Designing a minibinder against CutA

The target is the divalent-cation tolerance protein CutA from Novosphingobium sp. PC22D.

Target sequence: MIWAPFPDIDSASRAVTWMLEHELAACGNIVSGVRSLFVWKGQTQSADEVVAVLKTNGDLLAAAVDRLAELHPYEDPAVVGWRCDAAAPATRAWLAALGT

The site is a largely hydrophobic sheet face, with an open strand edge along one side and a loop carrying an aspartate nearby. The 63-residue binder meets it with its first strand and first helix.

Starting binder: DREGDKLFMKVILKDASNKENAAILSDALVEYRDALNRQYGEGSFRLEISEKDGELTITIYRV

Predicted structure:
């Protein structure tokens, strides 16, 4: 699973499309209308964002996160990836076939 | 502060009536909380989901 905030839907769509075309992710959901709150230099800040949620397999996870961060319009993008503990057998098989 | 819990992350979906988007965000952040607990120890992170004024709020605290 990969979580990546973007400033707008166009940048999110371009990045997700690139990831799908290069088989670094199997799917991506783009969610608009999100506000994130975070702490920076001791102050709570907020940003209106578009969130991309991508699915990939564990073997590709580190490369996918690194590549998505390179595609991101920000210099220090908040791209986070984690392993899913449970997936349906068909979902695991689908994700494992990625990049073959 | 909730008994010493530290705000780690808060995400607000502006339209809680969009159930597909609500599920995408909540499922992802539940999995993220679970992954954080595996990395830092079970019980290290807590997740809350609330809905108010038509907005969905998902908050992760470090316990």
């Amino acid at each position: 699973m990969i979580w990546a905030p973007f400033p707008d839907i166009d940048s999110a769509s371009r990045a997700v499309t690139w990831m799908l075309e290069h088989e670094l992710a199997a799917c991506g959901n783009i969610v608009s209308g999100v506000r994130s709150l975070f702490v920076w230099k001791g102050q709570t800040q907020s940003a209106d964002e578009v969130v991309a949620v991508l699915k990939t397999n564990g073997d590709l996870l580190a490369a996918a996160v690194d590549r998505l961060a390179e595609l991101h319009p920000y210099e220090d993008p908040a791209v986070v990836g984690w392993r899913c503990d449970a997936a349906a057998p068909a979902t695991r098989a689908w994700l494992a076939a990625l990049g073959t | 502060d909730r008994e010493g819990d530290k705000l780690f992350m808060k995400v607000i979906l502006k339209d809680a009536s969009n159930k597909e988007n609500a599920a995408i965000l909540s499922d992802a952040l539940v999995e993220y909380r679970d992954a954080l607990n595996r990395q830092y120890g079970e019980g290290s992170f807590r997740l809350e989901i609330s809905e108010k004024d038509g907005e969905l709020t998902i908050t992760i605290y470090r316990v």

All structures and outcomes here are computational predictions, untested by experiment. Each trial changes the incumbent, the best design so far.

1. K14L+E31S. Binder loop residue Lys14 touches target Gly33 and forms a salt bridge with Asp48, while helix residue Glu31 rests on target Trp82. Engineered into the starting design, the pair tightens predicted binding and is carried forward. Leu14 trades the salt bridge for packing on target Arg35, and Ser31 hydrogen-bonds to Trp82. Either could explain the gain.

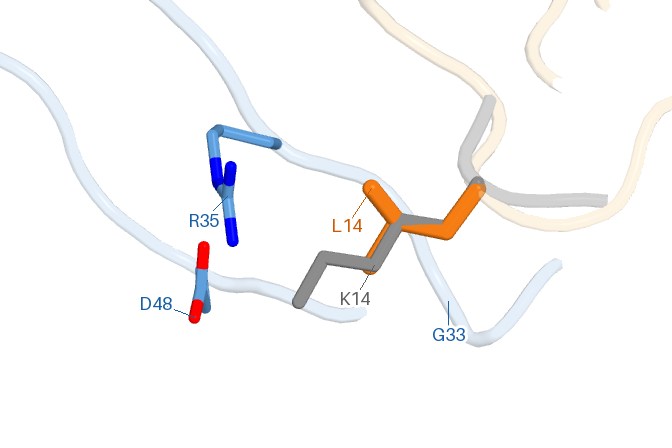
K14L near target Gly33, Arg35 and Asp48, with the old side chain gray, the new one orange and target residues blue. In every panel, a dashed line is a polar contact in that particular model; only those that persist from model to model count as bonds in the text.

2. I12L+L13E. On the binder strand, Ile12 lies against target Arg35 and Leu37, and Leu13 grazes target Val31 through Val34. Per the model, the pair probably lowers affinity. Leu12 keeps its backbone hydrogen bond to Arg35 but loses the packing, and Glu13 puts charge beside Val31. Both may hurt.

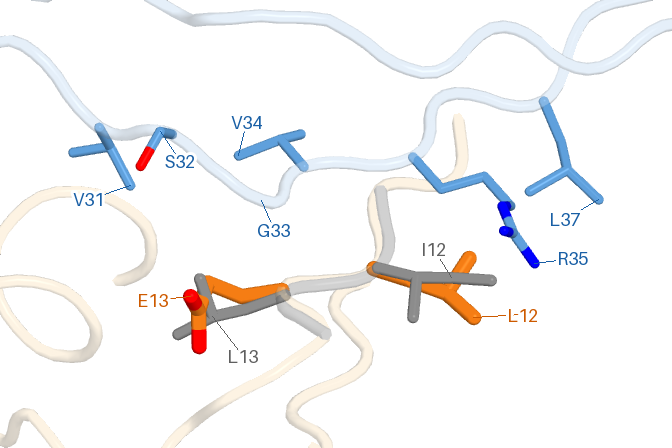
I12L+L13E beside target Val31 through Arg35, and Leu37.

3. L25P. Binder Leu25 reaches from the helix to target Trp3 and Val31. Once L25P is made, the modelled interaction is undermined. Proline touches both, but binder Asn21 and Ile24 lose Val31, probably because proline distorts the helix.

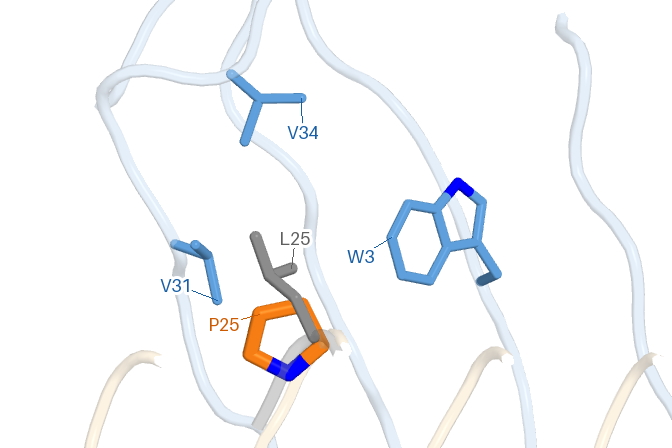
L25P with target Trp3, Val31 and Val34.

4. K10A. Binder Lys10 packs on target Leu37 and pairs with its backbone. Where K10A is made, predicted affinity is preserved, and the incumbent stays. Alanine keeps both interactions, though binder Met9 leaves target Trp3. The long, charged side chain seems dispensable.

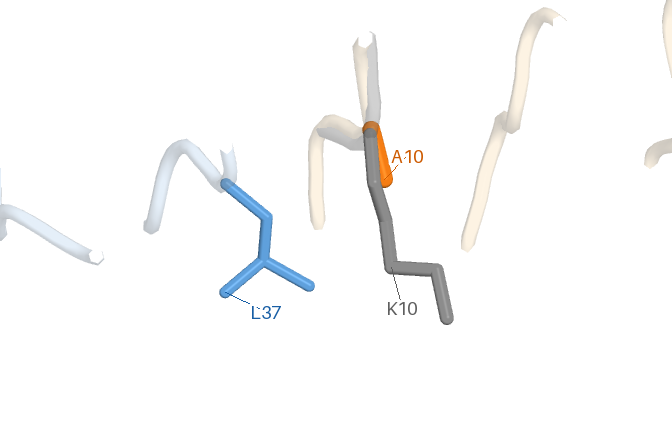
K10A beside target Leu37.

5. D1G. Asp1, at the binder's N-terminus, has no lasting contact with the target. If D1G is introduced, the computed verdict is improvement, so it is kept. Glycine makes no steady contact either, leaving the gain unexplained.

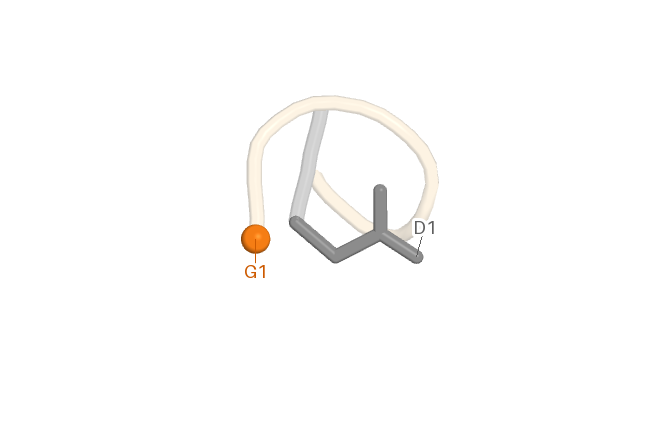
D1G, with no target residue close enough to draw.

6. S31D. Binder Ser31 hydrogen-bonds to target Trp82. Engineered into the incumbent, S31D loosens predicted binding. Aspartate loses that bond and only brushes target Met1, Trp82 and Cys84. A carboxylate is probably costly to desolvate in these nonpolar surroundings.

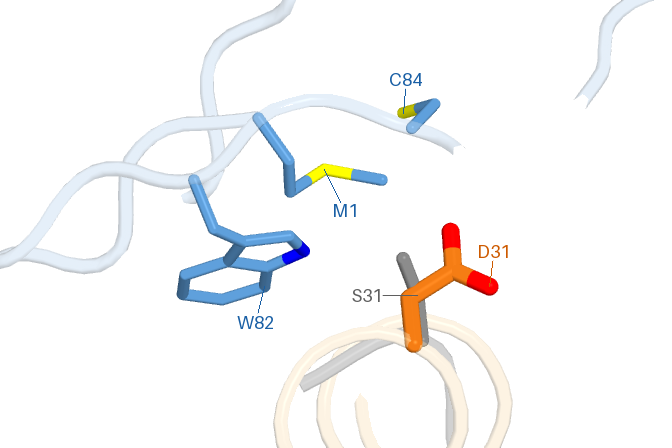
S31D near target Met1, Trp82 and Cys84.

7. K10F. Binder Lys10 is still paired with target Leu37. Per the model, K10F probably lowers affinity. The strand slips register: binder Phe10 and Ile12 replace Met9 and Val11 on target Trp3, Val11 takes over Leu37, and Ile12 loses its backbone bond to target Arg35. A large hydrophobe here apparently turns toward Trp3, dragging the strand along.

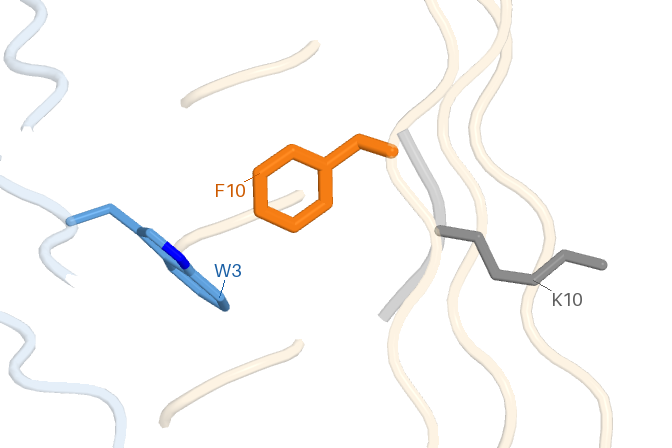
K10F with target Trp3, the old binder laid onto the new pose.

8. Y32W. Binder helix residue Tyr32 covers target Val80 and Trp82. Once Y32W is made, the predicted interaction is about as strong as before, and the change is not kept. The larger ring also reaches target Trp3, but binder Met9 moves from Trp3 to target Phe38, perhaps cancelling the benefit.

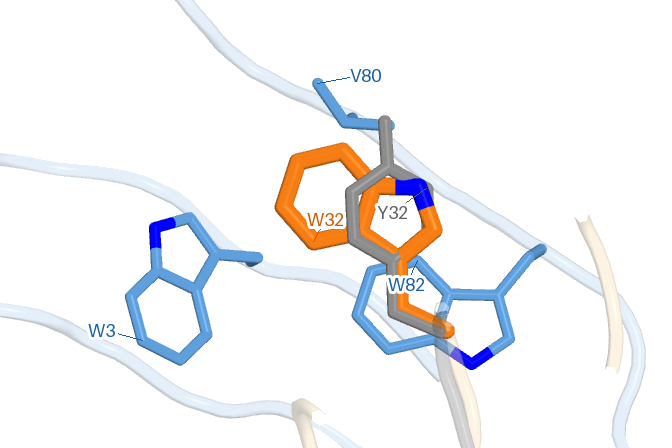
Y32W with target Trp3, Val80 and Trp82.

9. K10L+I24F. Binder Lys10 lies on target Leu37, and helix residue Ile24 on target Asn29, Val31 and Val53. Where both changes are made, computed affinity slips. Phe24 keeps the same partners, while Leu10 turns to target Trp3 and repeats the register shift of K10F. That makes Leu10 the likelier cause, though Phe24 is not tested alone.

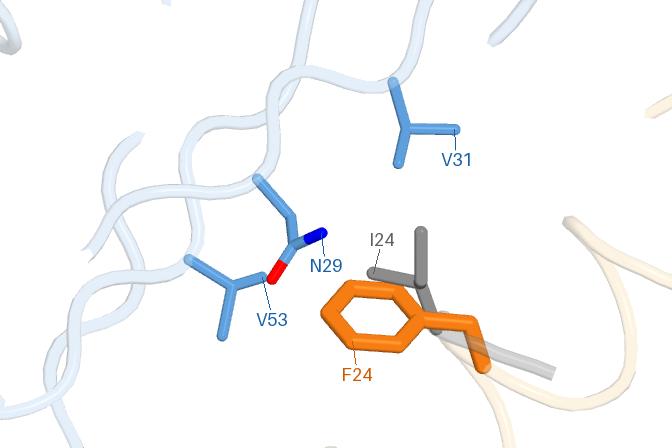
I24F with target Asn29, Val31 and Val53.

10. L29A+Y32W. In the binder helix, Leu29 packs on target Trp3, and Tyr32 on target Val80 and Trp82. If both changes are introduced, the predicted verdict is improvement, and both carry forward. Ala29 nearly lets go of Trp3 as Trp32 reaches it. Binder Val11 gains target Val34 and Ser36, and Ile12 packs on target Leu37. Since Y32W alone is neutral, trimming Leu29 plausibly makes room for the indole.

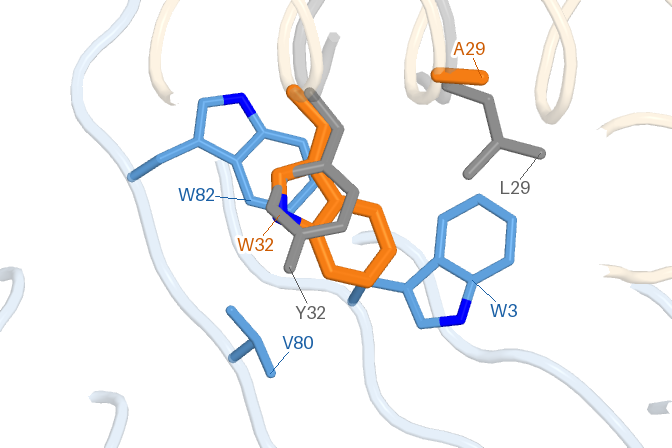
L29A+Y32W with target Trp3, Val80 and Trp82.

11. W32Y+R33F. Binder Trp32 spans target Trp3, Val80 and Trp82, while its neighbor Arg33 makes no steady target contact. Engineered into the incumbent, the pair loosens modelled binding. Tyr32 falls short of Trp3, and Phe33 finds no partner. With Leu29 gone, the smaller ring may leave a gap.

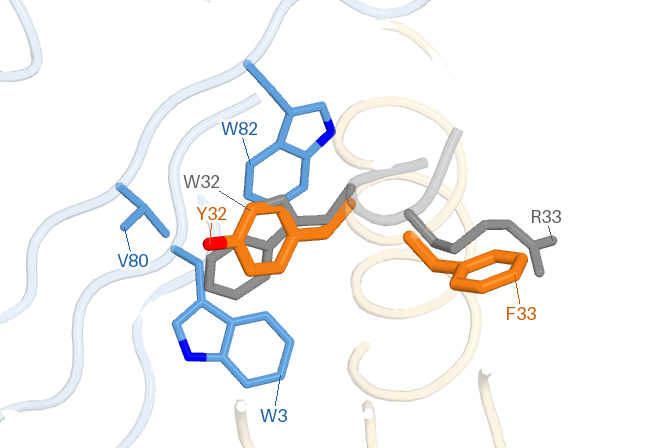
W32Y+R33F with target Trp3, Val80 and Trp82.

12. L25T+S31T. Binder Leu25 now contacts target Trp3, Val31 and Val51, and Ser31 packs and hydrogen-bonds with target Trp82. Per the model, the pair probably lowers affinity sharply. Thr25 misses Val51, Thr31 keeps the hydrogen bond but packs on target Cys84 instead, and binder Ala28 loses target Val53. Two beta-branched residues may also strain the helix, and their effects cannot be separated.

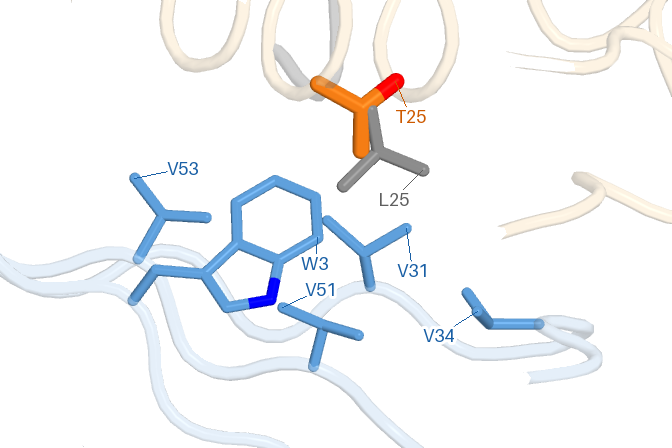
L25T with target Trp3, Val31, Val34, Val51 and Val53.

13. K10F+R38N. Binder Lys10 pairs with target Leu37. Helix residue Arg38 forms a salt bridge with target Asp85 and a hydrogen bond to the Arg83 backbone. Once both changes are made, the predicted interaction is severely undermined. The pose shifts, the strand slips again, and Asn38 manages only a hydrogen bond to Asp85. The drop exceeds that of K10F on an earlier incumbent, suggesting that arginine's charge and reach matter.

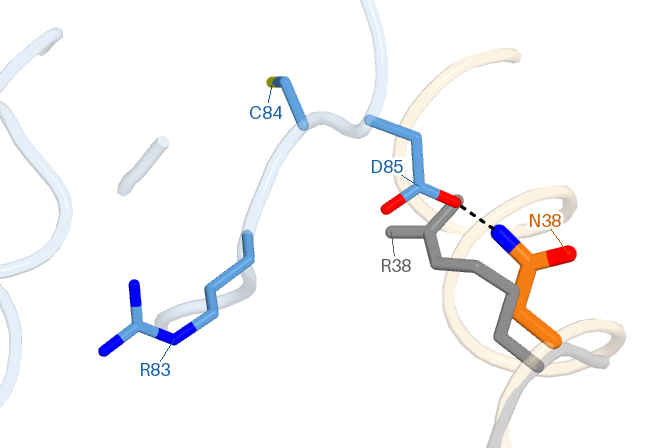
R38N with target Arg83, Cys84 and Asp85.

14. W32Y+D34R. Binder Trp32 touches target Trp3, Val80 and Trp82, and helix residue Asp34 sits near the like-charged target Asp85. Where both changes are made, expected affinity slips. Arg34 removes the repulsion but forms no lasting salt bridge, and Tyr32 again loses Trp3. Any electrostatic relief seems too small to compensate.

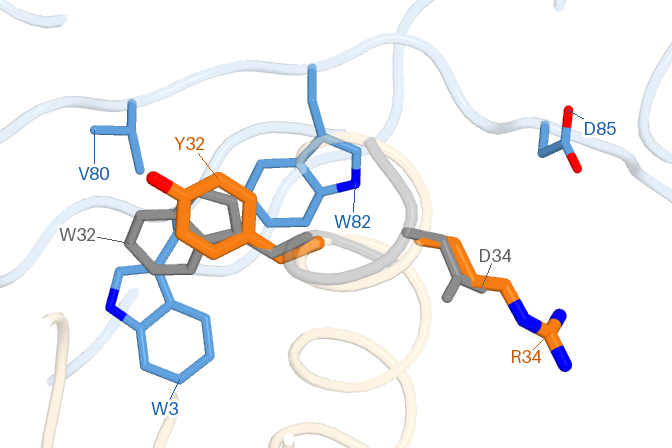
W32Y+D34R with target Trp3, Val80, Trp82 and Asp85.

15. L13N+D34A. Binder Leu13 lightly touches target Val31 through Val34, and Asp34 lies near target Asp85. If both changes are introduced, the computed verdict is major impairment. Asn13 no longer reaches either valine, and Ala34 only skims Asp85. Such small contact differences hardly explain the drop, though Leu13 may support the binder's own core.

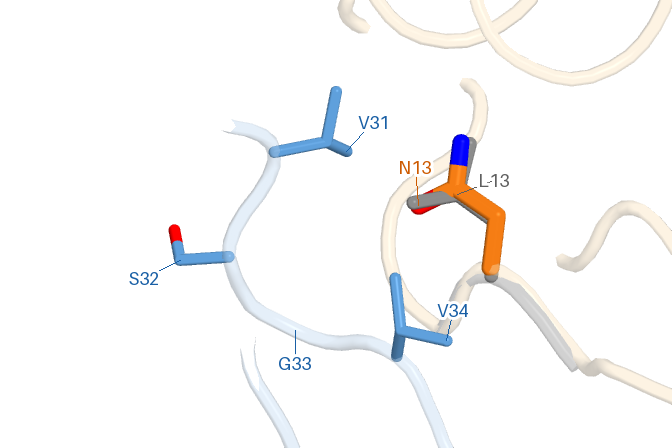
L13N beside target Val31, Ser32, Gly33 and Val34.

16. L14K+W32Y. Binder Leu14 packs on target Gly33 and Arg35, and Trp32 on target Trp3, Val80 and Trp82. Engineered into the incumbent, these reversions loosen predicted binding. Lys14 regains the salt bridge to target Asp48 but brings positive charge near Arg35. Binder Tyr32 and Met9 both lose Trp3, so either change could be responsible.

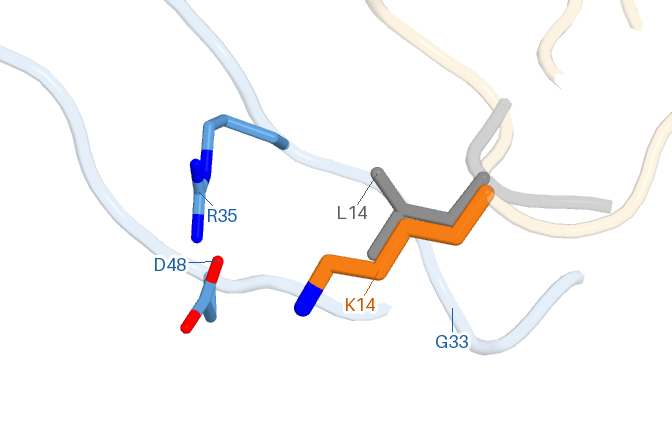
L14K with target Gly33, Arg35 and Asp48.

17. I24Q. Binder Ile24 sits on target Asn29, Val31 and Val53. Per the model, I24Q probably lowers affinity. Glutamine retains only Asn29, presumably because a polar amide is a poor partner for the two valines.

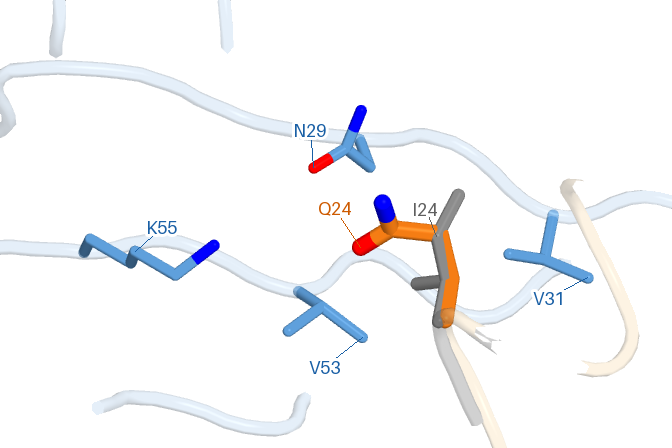
I24Q with target Asn29, Val31, Val53 and Lys55.

The best design overall comes from trial 10 and carries D1G+K14L+L29A+E31S+Y32W. It is predicted to bind far better than the start, with a confidently modelled interface.

Final binder: GREGDKLFMKVILLDASNKENAAILSDAAVSWRDALNRQYGEGSFRLEISEKDGELTITIYRV

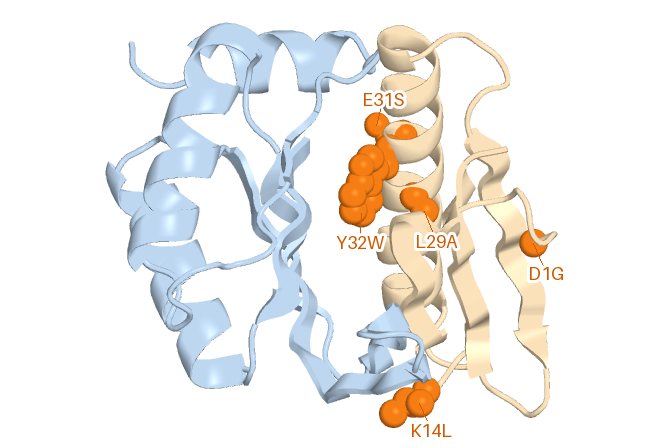
The final complex, target pale blue and binder pale orange, with side chains that differ from the start as orange spheres.

Against this target, the predictions favor a binder strand held in register, with positions 10, 12 and 14 bonded to the backbones of target Leu37, Arg35 and Gly33, and binder Met9 and Val11 facing target Trp3. Lysine or alanine suits position 10, whereas phenylalanine or leucine shifts the strand. The best design has isoleucine at 12 and leucines at 13 and 14, although these are only tested in paired changes.

On the binder helix, the predictions favor hydrophobic Ile24 and Leu25 with small Ala28 over the target's valines and Trp3. They prefer Trp32, accompanied by Ala29, spanning target Trp3, Val80 and Trp82. Binder Ser31 supplies a small, neutral hydrogen-bonding partner for Trp82, and Arg38 a long, positive one for target Asp85. Avoid proline at 25, glutamine at 24 and aspartate at 31, and be wary of polar residues at 13 or threonines at both 25 and 31.